Scientist: We have an antibody Fv designed against protein A33 of vaccinia virus, numbered sequentially along each chain.

The target sequence: STTQYDHKESCNGLYYQGSCYILHSDYQMFSDAAANCTAESSTLPNKSDVMITWLIDYVEDTWGSDGNPITKTTSDYQDSDVSQEVRKYFCVKTMN

The starting design: VH: QVQLVQSGPEVKKPGTSMKISCKASGFTDDINSIQWVRQARGQRLEWIGWIKIDRGRTNYAQKFQERVTITRDMSTSTAYMELSSLRSEDTAVYYCAASPIFGDPYGYWGQGTLVTVSS VL: DIQMTQSPSSLSASVGDRVTITCRASQSIYDALNWYQQKPGRAPKLLIYAASNLASGVPSRFSGSGSGTDFTLTISSLQPEDFATYYCQQSYDYPYTFGQGTKLEIK

How does it sit?

Colleague: All the structures and binding effects here come from computation, not measurement. VH Asn32, Trp50 and Lys52 gather around the target's Asp57, Tyr58 and Glu60. VH Asp54 forms a salt bridge with target Lys88, and VH Arg57 with Glu60 and Asp76. CDR-H3 reaches target Gly13, Leu23 and Tyr58, while VL meets Lys8, Ile52, Trp54, Asp57 and Lys72.

Scientist: What does the framework substitution VL Y49N do?

Colleague: It comes out behind in the prediction. Tyr49 hydrogen-bonds to target Lys8, whereas the shorter asparagine loses that bond and only grazes target Trp54. A large ring may be needed to reach the target from here. The starting design remains the current lead.

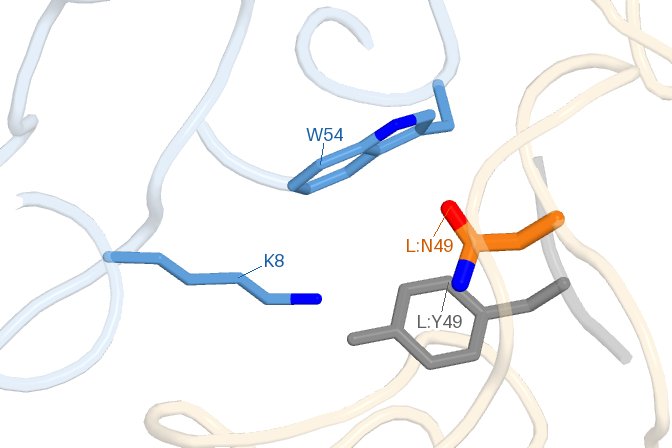
VL Y49N near target Lys8 and Trp54, with the old side chain gray, the new one orange and the target's residues blue. These views use one predicted model apiece and draw its polar contacts as dashes; some don't hold up in repeat predictions, and the text doesn't count them.

Scientist: And VH R55K together with VL Y49D?

Colleague: That mutant is far less likely to bind, by the model, and is dropped. In the lead, VH Arg55 rests against target Asp61, close to the like-charged Arg87, and VL Tyr49 bonds to Lys8. The mutant cannot be placed reliably, so I can neither describe new contacts nor divide the blame.

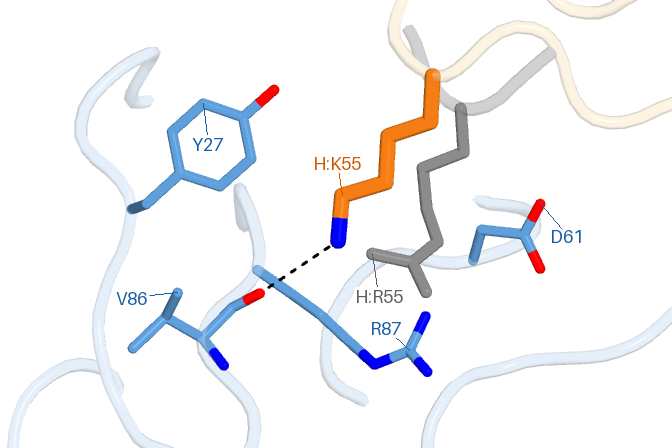
VH R55K with target Tyr27, Asp61, Val86 and Arg87.

Scientist: What about VH Y106D, in CDR-H3?

Colleague: It is a large predicted loss. Tyr106 only brushes target Asp57, and with aspartate there the model finds no trustworthy binding arrangement. My inference is that a negative charge next to Asp57 is repelled. The tyrosine stays.

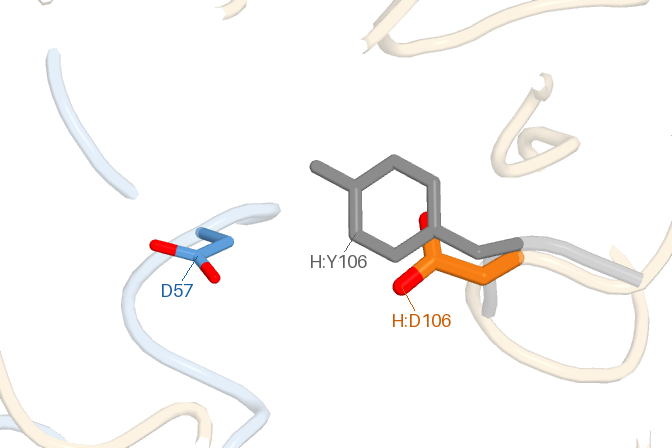
VH Y106D beside target Asp57.

Scientist: How does VL Y94W fare?

Colleague: It is a better predicted binder and becomes the current lead. In CDR-L3, Tyr94 lies against target Lys72, while tryptophan covers Glu60 too. Its broader ring plausibly suits the carbon stems of those charged side chains. VH Pro105 loses contact with target Tyr58, but new hydrogen bonds join VH Lys52 to the backbone of target Asp57, VH Tyr106 to Asp57, and VH Arg57 to Thr71.

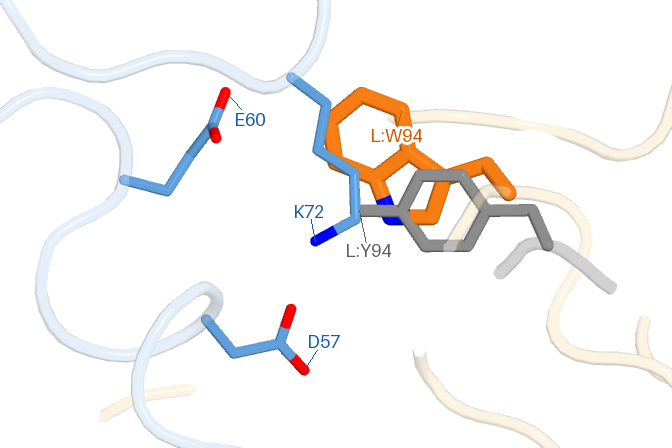
VL Y94W with target Asp57, Glu60 and Lys72.

Scientist: What happens with VH D54E?

Colleague: The substitution is predicted to be harmful, so we keep aspartate. Both acids hydrogen-bond to target Tyr27 and touch Tyr27 and Lys88, but glutamate loses the salt bridge to Lys88. VH Arg57 also loses its bridge to target Asp76. The extra carbon seems to misplace the charge in this part of CDR-H2.

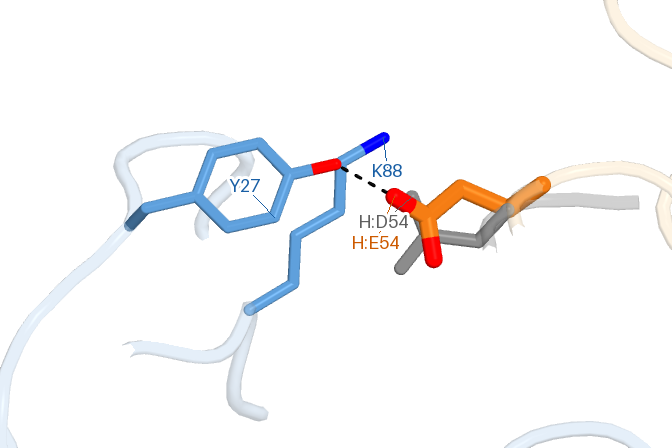
VH D54E with target Tyr27 and Lys88.

Scientist: Suppose we combine VL A32V and VL Y92F?

Colleague: The pair comes out ahead in the prediction and is carried forward. Ala32, in CDR-L1, has no stable target contact, whereas valine nestles against target Thr53 and Trp54, perhaps filling a gap. Phe92 keeps the tyrosine's contact with target Ile52 and makes a backbone hydrogen bond to Lys72. Elsewhere, VH Arg57 and VL Trp94 reach target Thr73, and VH Pro105 regains Tyr58. Neither substitution can be credited alone.

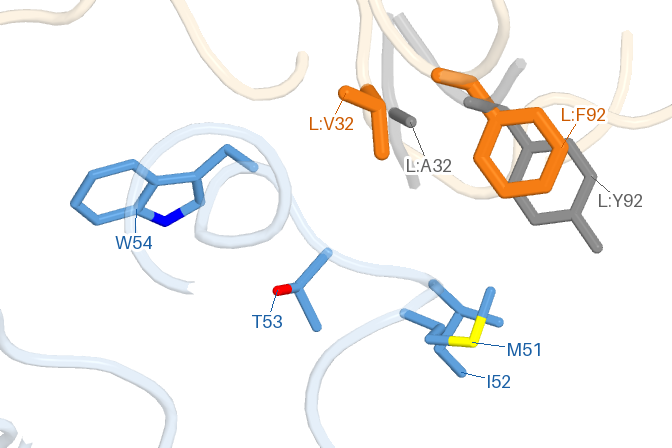
VL Y92F and A32V with target Met51, Ile52, Thr53 and Trp54.

Scientist: And VH P105G with VL V32L?

Colleague: This is a much poorer predicted binder, and the lead stands. VH Pro105 sits against target Trp54 and Tyr58, and VL Val32 against Thr53 and Trp54, so both substitutions affect the same patch. No dependable pose emerges for the mutant. Glycine could loosen CDR-H3, or leucine could fit badly, but these are conjectures.

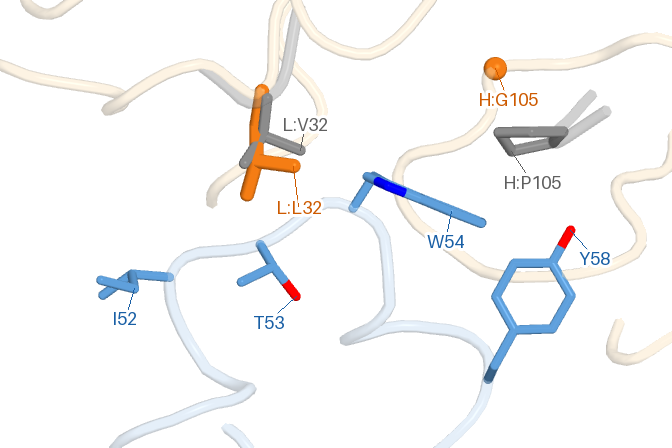
VL V32L and VH P105G laid onto the earlier design's pose, with target Ile52, Thr53, Trp54 and Tyr58.

Scientist: What is the effect of VL Y96F?

Colleague: A predicted loss, so it isn't kept. Tyr96, in CDR-L3, hydrogen-bonds to both target Asp57 and Lys72. Phenylalanine still leans on Asp57 but has no hydroxyl for either bond, and VL Phe92 slips off target Ile52. The hydroxyl appears valuable between those two charges.

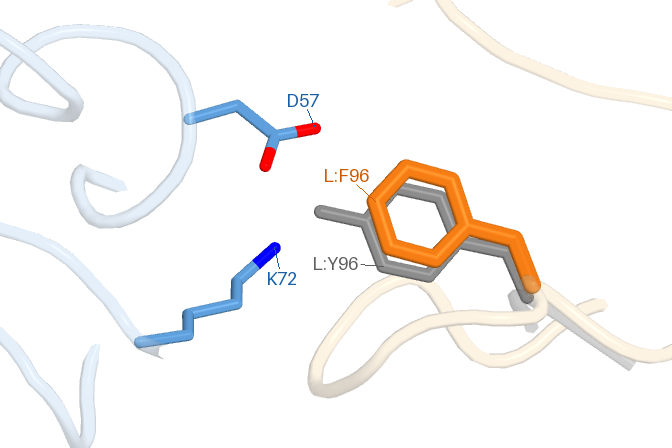
VL Y96F with target Asp57 and Lys72.

Scientist: How about VL N53S, in CDR-L2?

Colleague: It is predicted to be harmless, with no real gain, and the lead is unchanged. Asn53 by now only skims target Trp54, and serine makes no lasting contact. Apparently there is little to lose in exchanging these small polar residues.

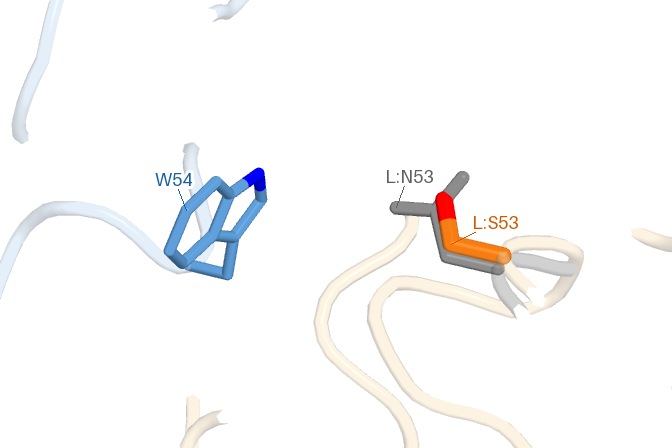
VL N53S near target Trp54.

Scientist: What about VH F102Y along with VL N53I?

Colleague: That mutant is more likely to bind, by the model, and takes over as the current lead. In CDR-H3, Phe102 touches target Gly13. Tyrosine extends that contact to Leu14 and Leu23 and hydrogen-bonds to the Leu23 backbone. VL Ile53 trades a faint contact with target Trp54 for nonpolar packing against Tyr16, and VL Asp31 gains a hydrogen bond to Tyr16. Either substitution, or both, could explain the result.

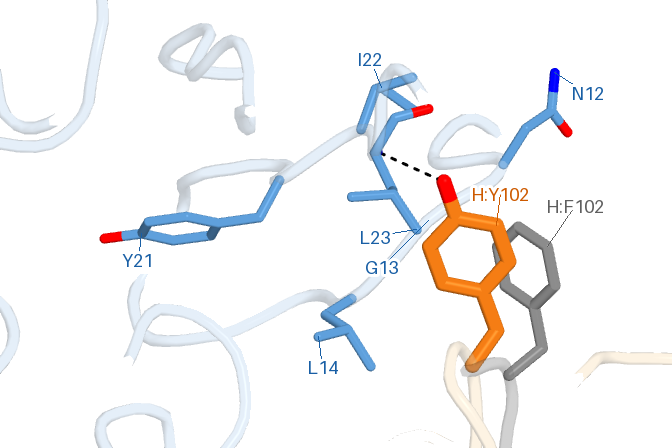
VH F102Y with target Asn12, Gly13, Leu14, Tyr21, Ile22 and Leu23.

Scientist: How do VH D54W and VH G103W do together?

Colleague: They come out behind in the prediction and are set aside. VH Trp54 contacts target Leu23, Thr62 and Lys88 and bonds to Tyr27 through its own backbone, but the aspartate's salt bridge is gone. VH Trp103 merely keeps the glycine's backbone bond to target Tyr58. VH Pro100 gains a backbone bond there too, while VL Phe92 loses target Ile52. The added bulk may not make up for the lost charge pair, though either substitution could contribute.

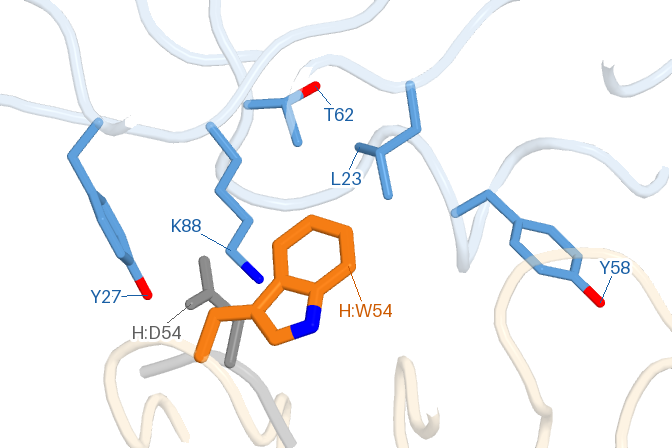
VH D54W with target Leu23, Tyr27, Tyr58, Thr62 and Lys88.

Scientist: And VH Y106R plus VL Y49F?

Colleague: The prediction is about level, so the lead stays. Arginine replaces the tyrosine's hydrogen bond to target Asp57 with a salt bridge, while VH Lys52 loses its bond to that residue's backbone. VL Phe49 rests on target Trp54, as Tyr49 now does. This fits the ideas that VH 106 needs a partner for an acid and VL 49 needs a ring, although opposing effects could be cancelling.

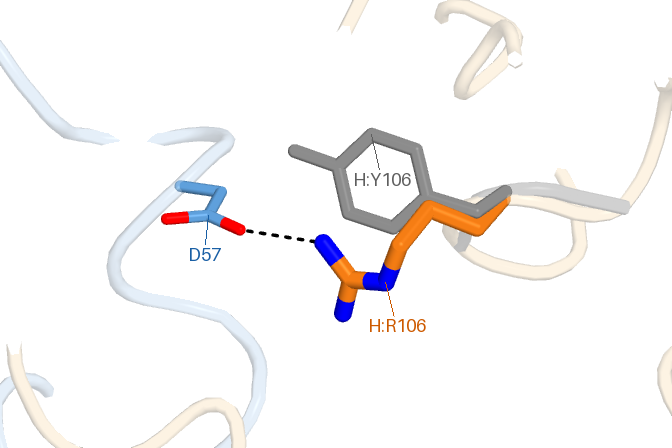
VH Y106R beside target Asp57.

Scientist: What do VH R55S and VL Y30R give?

Colleague: A poorer predicted binder, which we leave behind. In the lead, VH Arg55 has a salt bridge to target Asp61, which serine hardly reaches. VL Arg30 touches target Ile52, as the tyrosine does. VH Asp54 also loses its hold on target Tyr27, and VH Lys52 its bond to the Asp57 backbone. I suspect a weakened CDR-H2 network, but the VL substitution may share the blame.

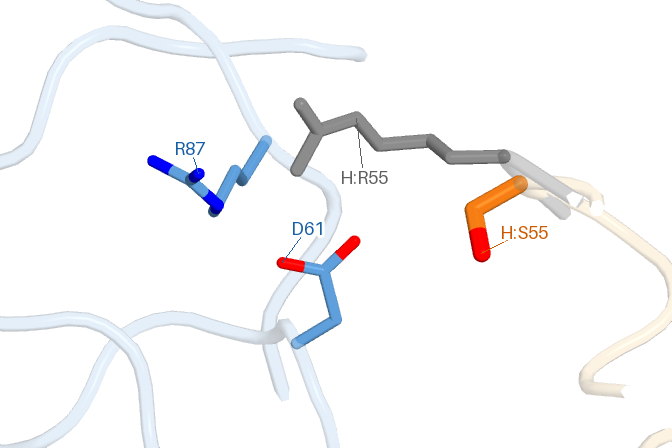
VH R55S with target Asp61 and Arg87.

Scientist: What does VL W94D do?

Colleague: It is predicted to be harmful, and tryptophan stays. Aspartate forms a salt bridge with target Lys72 but gives up the ring's packing against Glu60 and Lys72. VH Trp50 loses target Glu60, VH Tyr106 loses its bond to Asp57, and the bridge to Asp61 passes from VH Arg55 to Arg57. Broad coverage seems worth more here than a charge pair.

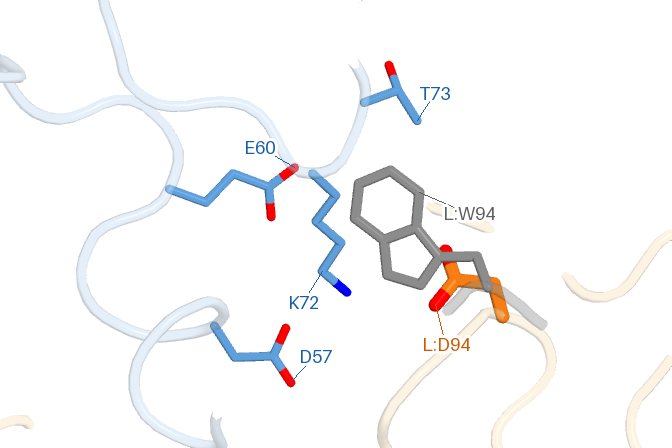
VL W94D with target Asp57, Glu60, Lys72 and Thr73.

Scientist: And VL V32I?

Colleague: Neither a predicted gain nor a loss, so valine is retained. Isoleucine keeps the contacts with target Thr53 and Trp54 and adds Ile52 and Ile56. Meanwhile VL Phe92 loses Ile52 and its backbone bond to Lys72. The larger side chain may simply gain what its neighbour gives up.

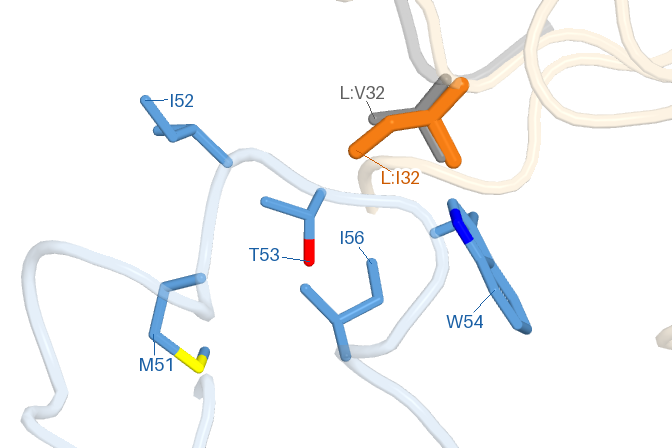
VL V32I with target Met51, Ile52, Thr53, Trp54 and Ile56.

Scientist: How does VH D54L turn out?

Colleague: It makes the design less likely to bind, by the model, and is not adopted. Leucine still lies against target Tyr27 and Lys88, but it can form neither the aspartate's hydrogen bond nor its salt bridge. As with glutamate, occupying the space appears insufficient without a well-placed charge.

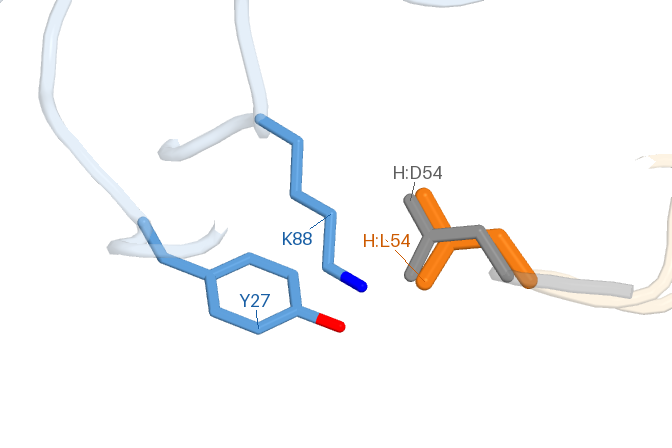
VH D54L with target Tyr27 and Lys88.

Scientist: What about VH K52A with VH D54P?

Colleague: Together they fall far behind in the prediction. Lys52 hydrogen-bonds to the backbone of target Asp57, Tyr58 and Glu60, whereas alanine has no steady contact. Proline is left with only a glancing touch on target Tyr27 and Lys88. A new backbone bond from VL Ser91 to target Lys72 doesn't rescue the mutant. Removing both polar anchors probably undoes CDR-H2, though their shares can't be separated.

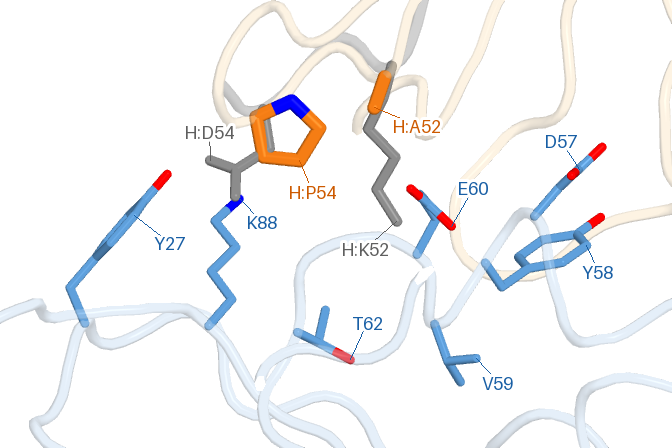
VH K52A and D54P with target Tyr27, Asp57, Tyr58, Val59, Glu60, Thr62 and Lys88.

Scientist: Which design is best overall?

Colleague: The current lead, carrying VH F102Y and VL A32V, N53I, Y92F and Y94W. It is a far better predicted binder than the start, and its interface is modelled with confidence.

The final design: VH: QVQLVQSGPEVKKPGTSMKISCKASGFTDDINSIQWVRQARGQRLEWIGWIKIDRGRTNYAQKFQERVTITRDMSTSTAYMELSSLRSEDTAVYYCAASPIYGDPYGYWGQGTLVTVSS VL: DIQMTQSPSSLSASVGDRVTITCRASQSIYDVLNWYQQKPGRAPKLLIYAASILASGVPSRFSGSGSGTDFTLTISSLQPEDFATYYCQQSFDWPYTFGQGTKLEIK

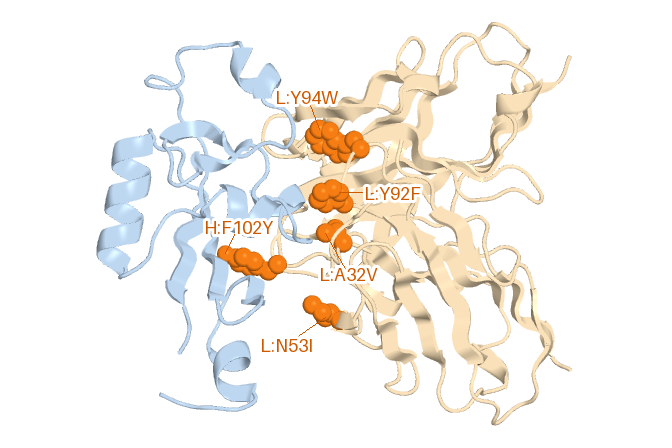
The whole final complex, with the target pale blue, the binder pale orange and the side chains that differ from the start as orange spheres.

Scientist: So what does this target want from a binder?

Colleague: The predictions favor precise polar partners along the target's charged surface. That means VH Lys52 against the backbone around Asp57 to Glu60, a short acid at VH 54 for Tyr27 and Lys88, and arginines at VH 55 and 57 for Asp61, Glu60 and Asp76. Target Asp57 is also served by the hydroxyl of VL Tyr96 and by tyrosine, or possibly arginine, at VH 106.

Around these, they favor rings and compact nonpolar side chains. VL Trp94 covers target Glu60 and Lys72. Valine or isoleucine at VL 32, a ring at VL 49 and VH Pro105 surround target Trp54. VL Phe92 meets target Ile52, VL Ile53 meets Tyr16, and VH Tyr102 meets Leu14 and Leu23, although the evidence for those three comes from paired substitutions.

The predictions argue against an acid at VH 106, replacing VH Asp54, removing the VL Tyr96 hydroxyl, or trading the rings at VL 49 and 94 for small polar side chains.